Fitting a minibinder to a methyltransferase

An exposed strand offers a binder a row of backbone hydrogen bonds, but water can satisfy those groups too, so a binder usually needs well-placed side chains as well. On this target, a methyltransferase family protein, such a strand lay near the N-terminus, amid a surface that mixed hydrophobic and charged residues. The chemical problem was to pair with the strand while suiting its varied surroundings.

The target sequence: MTPPGGAARVAAVPPATAPRASVSVPVRGPLPSTEDLAATQTSYDTVAGSYAALLEDELDARPVDRGLLAAFAETATTAGLGPVGDLGCGPGRVTGHLASLGVDAFGVDLSPGMVAEARRRHPDLRFEVGSILDLDLPDGYLGGALLWYSTVHTPPAQLPEVFAEVHRVLAPGAPLITAFKVGDRQVHLQHAYGHNLSLQVYWTPMELVTDLLDQAGLVIDARMVCEPAPHEKQPQGYVMAHRPA

The starting minibinder, 74 residues long: SEELYLDITLINEDGDTNTRTLDLTNLTDETFLEKYAELDAIVDYIRENAIDADEASYKIEFMYDVLLDAYLNR

Modelled complex:
């Protein structure tokens, strides 16, 4: 919808899919140099955090992922215990995939930009801004939960809080599936020169994940480690679990 | 694969221009991050210096849409 009152100043904006798009913006004062417009380390760190969600949208290239999601979808649908939450949904690709399998799925993501993108891509599905550390959902609300690469920026020390929150919002008997990067390392994406923003990326041991799920009261049903694809640096880990009845 | 570009032109009150071109052709995961960060820097400048903030807002939204569509449809 074209905004009222300001629309007369909007230059003709070419379609987003055009081979060459051009936009002119009137600014005050002297024009900046090319160096003034160069990306900063802060900008890169911010984008890298949001970008992880976009990378997880390669379902067509990973038959194991599709198989595990189908098994999860069948488990959740058969139990029939409520809607399924895609927790840390990014642009909503997995949310949409589950919906295509007949699951009553919705998404939650910390990034308002990702939620806006998810709503644009999937206008018939529900998406909300929220934190997986403190979900705005009642106890026992979810008939299933996904943590599909959504803890990759979560320090292992905070995983107990994430899994406790998942346990709280899952209905008794409801399933969980989580996917994550396997390893025992962290990478700090930070520029040191005057920059305070930092981004941590965690590769987490499979045994730590399963131990922490167990400690949160979730029962492990299956675990899998897949060797890395050519573009991946570490194995991918998957755990299926449930909240006991 | 087709060539894809986003040209962003800043125009001051004197009519001087500065155009920054983002090459969006065949984005990889890594080059997408580089282009997104470059766009963020340009957008930060625009937010501080645009003559018409409402008009700039719609243009900024378009710039991000172009970049995301180029990457997601690669």
């Amino acid at each position: 919808m074209t905004p009222p009152g300001g629309a007369a100043r909007v230059a003709a904006v070419p379609p987003a899919t055009a081979p060459r798009a051009s936009v002119s913006v009137p600014v005050r004062g002297p024009l900046p140099s090319t160096e003034d417009l160069a990306a900063t380390q802060t900008s890169y760190d911010t984008v890298a955090g949001s970008y992880a969600a976009l990378l997880e949208d390669e379902l067509d290239a990973r038959p194991v992922d599709r198989g595990l999601l189908a098994a999860f979808a069948e488990t959740a649908t058969t139990a029939g215990l409520g809607p399924v939450g895609d927790l840390g949904c990014g642009p909503g690709r997995v949310t949409g995939h589950l919906a295509s399998l007949g699951v009553d799925a919705f998404g939650v993501d910390l990034s308002p930009g990702m939620v806006a993108e998810a709503r644009r891509r999937h206008p018939d599905l529900r998406f909300e801004v929220g934190s997986i550390l403190d979900l705005d959902l009642p106890d026992g609300y979810l008939g299933g939960a996904l943590l599909w690469y959504s803890t990759v920026h979560t320090p292992p020390a905070q995983l107990p809080e994430v899994f406790a929150e998942v346990h709280r919002v899952l209905a008794p008997g409801a399933p969980l599936i989580t996917a994550f990067k396997v390893g025992d390392r962290q990478v700090h994406l930070q520029h040191a020169y005057g920059h305070n923003l930092s981004l941590q990326v965690y590769w987490t041991p499979m045994e730590l994940v399963t131990d922490l799920l167990d400690q949160a009261g979730l029962v492990i049903d299956a675990r899998m480690v897949c060797e890395p694809a050519p573009h991946e640096k570490q194995p991918q880990g998957y755990v299926m679990a449930h909240r006991p009845a | 694969s087709e060539e894809l570009y986003l040209d962003i032109t800043l125009i001051n009150e004197d009519g001087d221009t500065n155009t920054r071109t983002l090459d969006l052709t065949n984005l990889t995961d890594e080059t997408f991050l580089e282009k997104y960060a470059e766009l963020d820097a340009i957008v930060d400048y625009i937010r501080e210096n645009a003559i018409d903030a409402d008009e700039a807002s719609y243009k900024i939204e378009f710039m991000y849409d172009v970049l995301l569509d180029a990457y997601l449809n690669r």

All structures and outcomes here were computed predictions, not measurements. A script chose each change and applied it to the running best.

In the starting model, the binder's first strand, from Tyr5 to Ile11, made backbone hydrogen bonds along target residues Pro19 to Val27. The binder's first helix rested on target residues including Leu37, Val47 and Tyr51, and its second helix covered target Ala21, Val23 and Val25.

The first step was Ile8→Thr, in the binder's first strand, where the isoleucine only grazed target Val23. The variant ranked worse and was dropped. It could not be placed reliably on the target, so there were no new contacts to examine. Threonine keeps isoleucine's branched shape but is smaller and carries a hydroxyl, which suggested that hydrophobic bulk mattered here, perhaps for the binder's own fold.

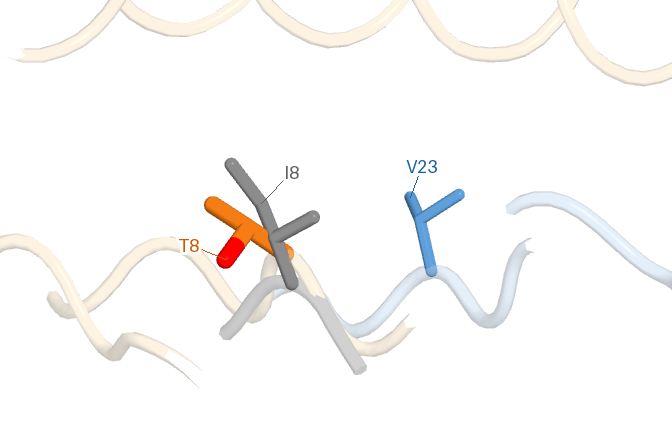
Ile8→Thr laid onto the earlier design's pose near target Val23, with the old side chain in gray, the new one in orange and the target's residues in blue. Only one of the repeated predictions is pictured each time, with dashes for its possible hydrogen bonds; the description keeps to bonds found in a majority of the models.

Next came Leu68→Met, in the second helix, where the leucine made marginal contact with target Leu54. The ranking hardly moved, and the starting design remained the running best. Methionine found no consistent partner, the binder shifted, and binder Tyr45 lost its contact with target Val27. A more flexible hydrophobic side chain apparently offered no advantage.

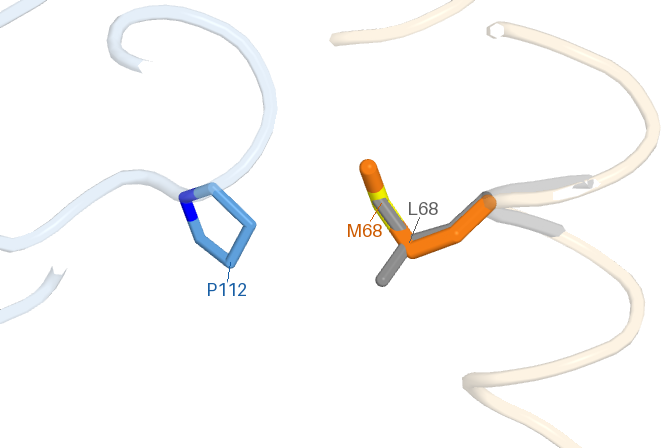
Leu68→Met near target Pro112, with the old binder laid onto the new pose.

Glu3→Arg reversed a charge in the binder's N-terminal loop, where the glutamate brushed target Pro19. This design ranked about level with the running best and was not kept. The arginine lay against target Ala18 in a shifted pose. Neither side chain formed a salt bridge with the target, which may be why the sign of the charge mattered little.

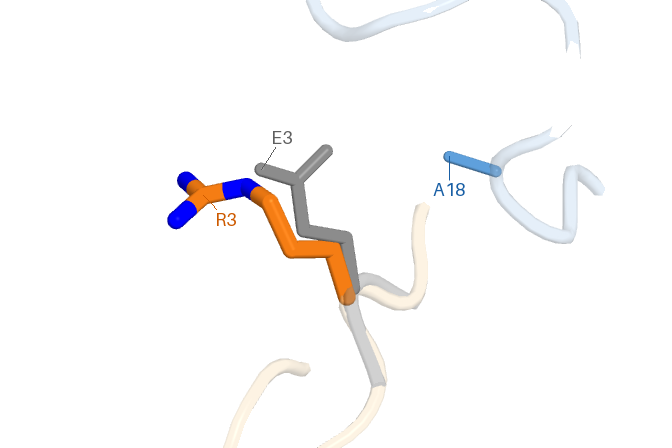
Glu3→Arg beside target Ala18, with the old binder laid onto the new pose.

The fourth step, Tyr58→Ile, replaced a second-helix residue that had no persistent contact with the target. The ranking was essentially unchanged, so the tyrosine stayed. Although the pose moved, isoleucine found no regular partner either. In this version of the binder, the position seemed to contribute little to the interface.

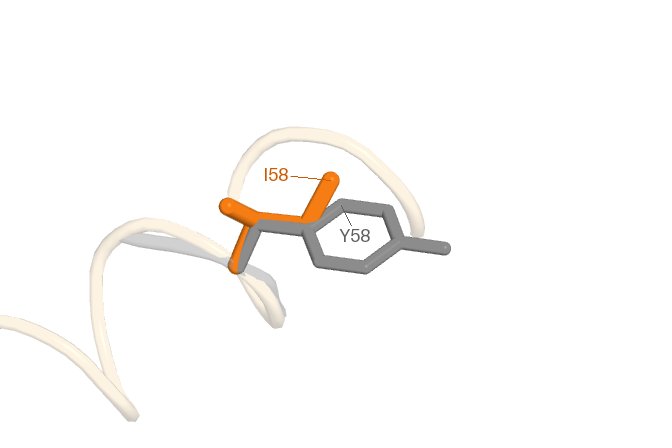
Tyr58→Ile, with the old binder laid onto the new pose and no target residue close enough to draw.

Ile8→Lys put a long, positively charged side chain at the strand position that skimmed target Val23. It ranked worse than the running best and was discarded. The prediction settled on no dependable arrangement of the two proteins. As with threonine, a plausible reading was that a polar group suited this position poorly.

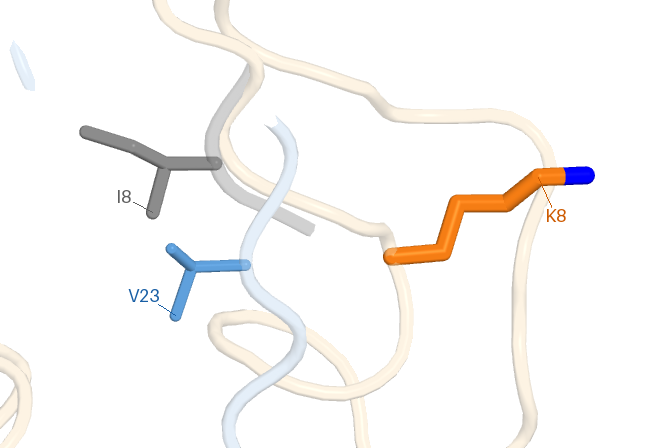
Ile8→Lys laid onto the earlier design's pose, next to target Val23.

Ile8→Leu exchanged the same residue, with its slight contact to target Val23, for an isomer. The result ranked about the same, and isoleucine was retained. Taken together, the three substitutions suggested a preference for a hydrophobic side chain over a polar or charged one. The leucine variant also lacked a reliable pose, however, so contacts could not confirm that explanation.

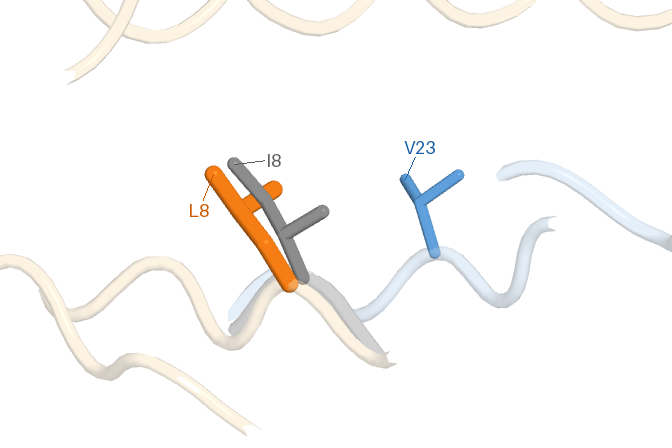
Ile8→Leu laid onto the earlier design's pose, next to target Val23.

The seventh step was Leu33→Lys, in the first helix, where the leucine sat against target Val47 and Tyr51. The variant ranked better and became the running best. The lysine itself held no lasting contact with the target. Elsewhere, binder Asp40 met target Val47, while binder Glu2 and Glu61 came close to the like charges of target Glu117 and Glu232, respectively.

Those contacts did not readily explain the gain. One possibility was that lysine, which is comfortable in water, let the helix settle differently once leucine no longer held it against that hydrophobic patch.

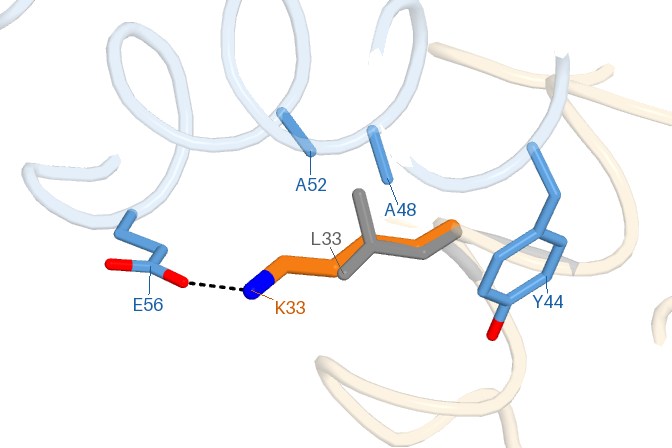
Leu33→Lys with target Tyr44, Ala48, Ala52 and Glu56, the old binder laid onto the new pose.

With Lys33 in place, Glu2→Met altered the binder loop residue that lay near target Glu117. This change ranked better and was carried forward. Methionine nestled against target Pro19, Met114 and Glu117. The likely benefit was twofold: it removed a repulsion between carboxylates, and it supplied a flexible nonpolar chain that could fit against proline and another methionine. A single substitution could not separate the two effects.

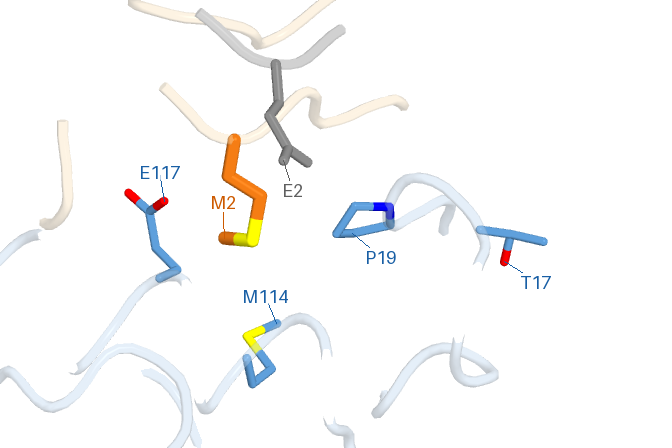
Glu2→Met among target Thr17, Pro19, Met114 and Glu117.

Phe62→Lys changed a second-helix residue whose ring contacted target Ala21, Val23 and Leu189. The design ranked far worse, and the phenylalanine was kept. No trustworthy pose emerged for the variant. The ring had probably joined the target's N-terminal strand and Leu189 into one hydrophobic cluster, where lysine would give up a broad nonpolar face and bring a charge that is costly to remove from water.

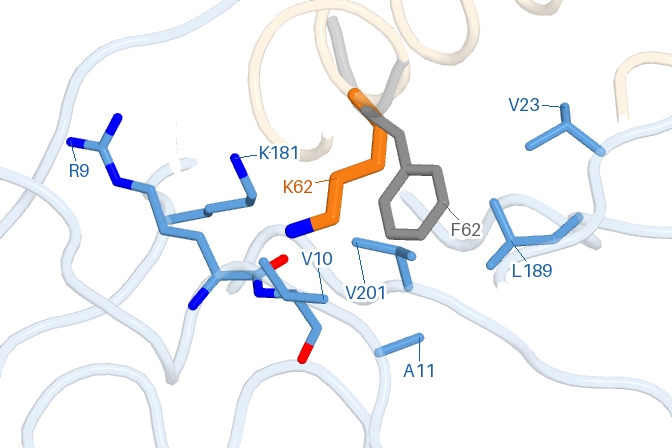
Phe62→Lys laid onto the earlier design's pose, with target residues including Val10, Val23, Lys181, Leu189 and Val201.

The tenth step, Glu55→Tyr, fell near the beginning of the second helix, where the glutamate lightly touched target Arg185 and Val187. It ranked far worse and was set aside. The tyrosine variant had no well-defined placement, and the faint original contacts did not account for so large a drop. A negative charge may have been useful near the target's arginine or at the start of the binder's helix, or the ring may have been too bulky.

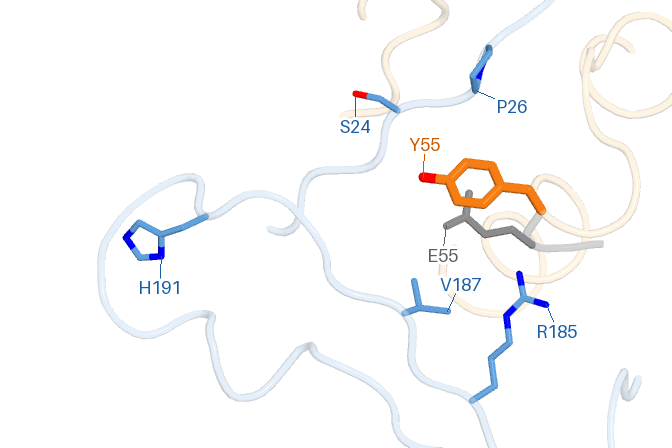
Glu55→Tyr with target Ser24, Pro26, Arg185, Val187 and His191.

Asp7→Trp came in the middle of the binder's first strand. The aspartate formed a salt bridge with target Arg20 and a hydrogen bond to target Ser22, while its backbone paired with target Ala21 and Val23. Against the running best, the variant ranked far worse, so Asp7 stayed.

Tryptophan preserved those backbone bonds and lay against target Pro19, Ser22 and Tyr193, but the salt bridge and side-chain hydrogen bond were gone. Binder Tyr5 also lost its backbone bond to target Pro19, binder Met2 left target Glu117, and binder Asp65 lost its hydrogen bond to target His231. Extra nonpolar surface apparently could not make up for matched polar interactions and the disturbance around them.

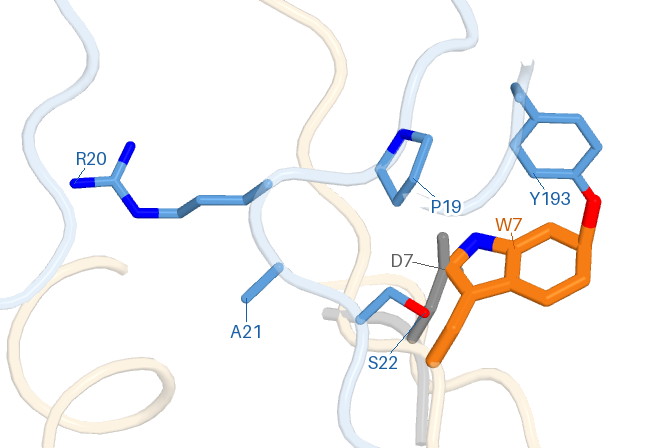
Asp7→Trp alongside target Pro19, Arg20, Ala21, Ser22 and Tyr193.

Ala37→Ile enlarged a first-helix residue that touched target Val47. The two designs ranked about equally, and alanine remained. Isoleucine reached both Tyr44 and Val47 on the target, and binder Tyr36 gained a contact with target Tyr51, while binder Leu72 lost one with target Pro3. There seemed to be room for a larger side chain, but no net reward for filling it.

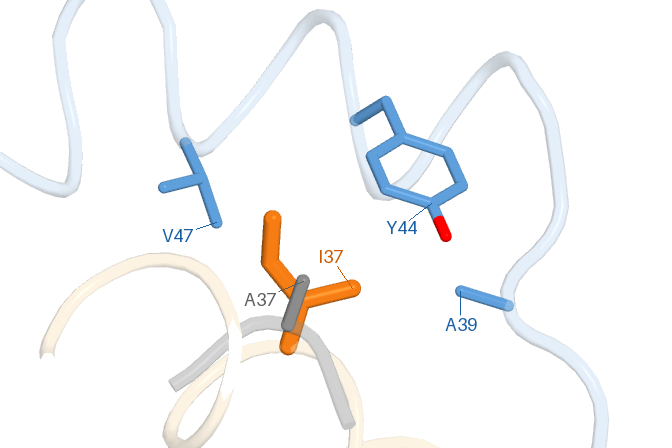
Ala37→Ile near target Ala39, Tyr44 and Val47.

The thirteenth step was Glu61→Leu, in the second helix. This glutamate made a salt bridge with target Lys181, hydrogen-bonded to the backbone of target Lys233, and lay against target Trp203 and the like-charged Glu232. The change ranked far worse and was not adopted.

The binder moved, leaving the leucine against target Leu54. New contacts appeared, including a salt bridge from binder Asp52 to target Arg185, but binder Asp54 lost its salt bridges to target Arg185 and Lys233. Glu61 had probably helped fix the helix in position, with polar interactions worth more than the cost of a neighboring negative charge.

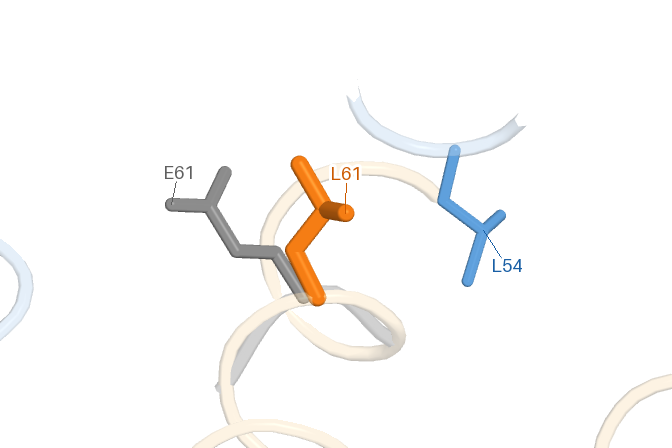
Leu54 of the target beside Glu61→Leu, with the old binder laid onto the new pose.

Leu68→Ile revisited a second-helix position where the leucine by now rested on target Leu54 and Glu58. It ranked better and took over as the running best. Isoleucine made only glancing contact with target Leu59 and His231, and binder Ile11 gained a contact with target Ser24. The local contacts offered no clear explanation. Branching closer to the backbone may have helped the helix sit differently, though the earlier methionine had been tried in another background and was not a direct comparison.

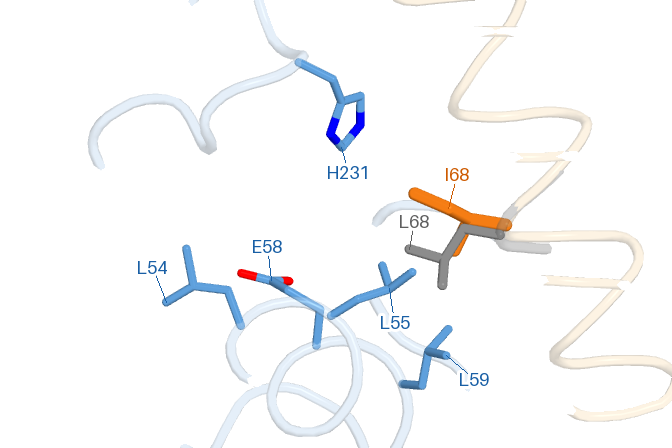
Leu68→Ile with target Leu54, Leu55, Glu58, Leu59 and His231.

Tyr36→Lys replaced a first-helix ring that leaned on target Tyr51 and Leu55. This variant ranked far worse, leaving the running best as it was. Lysine still reached target Leu55 but not Tyr51. The helix picked up contacts with target Thr40, Gln41 and Tyr44, while binder Ile11, Asp16 and Phe32 lost theirs with target Ser24, Leu31 and Leu59, respectively. The aromatic ring probably seated the helix in a way that a slender, charged chain could not.

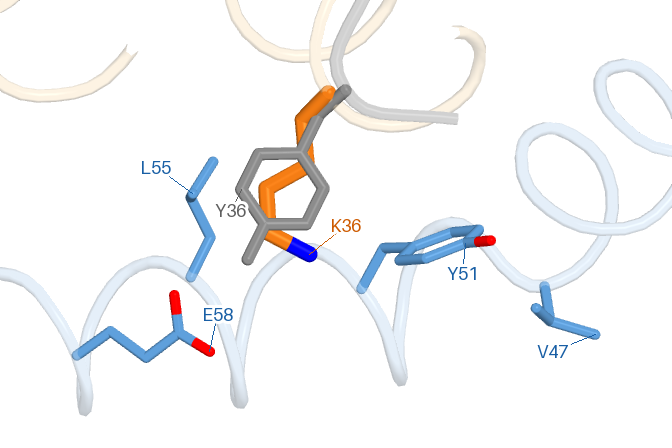
Tyr36→Lys near target Val47, Tyr51, Leu55 and Glu58.

The overall best design carried Glu2→Met/Leu33→Lys/Leu68→Ile. It ranked far better than the start, and its interface was predicted with confidence.

Its sequence: SMELYLDITLINEDGDTNTRTLDLTNLTDETFKEKYAELDAIVDYIRENAIDADEASYKIEFMYDVLIDAYLNR

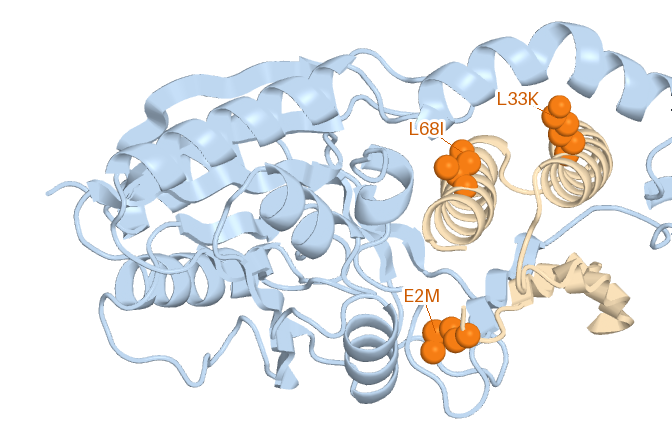
The whole final complex, with the target in pale blue, the binder in pale orange and the side chains that differ from the start as orange spheres.

For this target, the predictions favored a binder strand paired along target Pro19 to Val27, with an aspartate at binder position 7 facing target Arg20 and a hydrophobic residue at binder position 8. In the helices, they favored aromatic rings on nonpolar patches: binder Tyr36 on target Tyr51 and Leu55, and binder Phe62 on target Ala21, Val23 and Leu189. They also favored keeping binder Glu61 paired with target Lys181 and, for less clear reasons, keeping binder Glu55. Binder Tyr58 ended up against target Arg185, Val187 and Trp203, so its early tolerance of change might not hold in the final design.

The preferred changes to the binder were methionine at position 2, beside target Met114, lysine at position 33 and isoleucine at position 68, while added bulk at position 37 brought no gain. The predictions argued against polar residues at binder position 8, against lysine in place of the rings at 36 and 62, and against trading the carboxylates at 7, 55 and 61 for large uncharged side chains.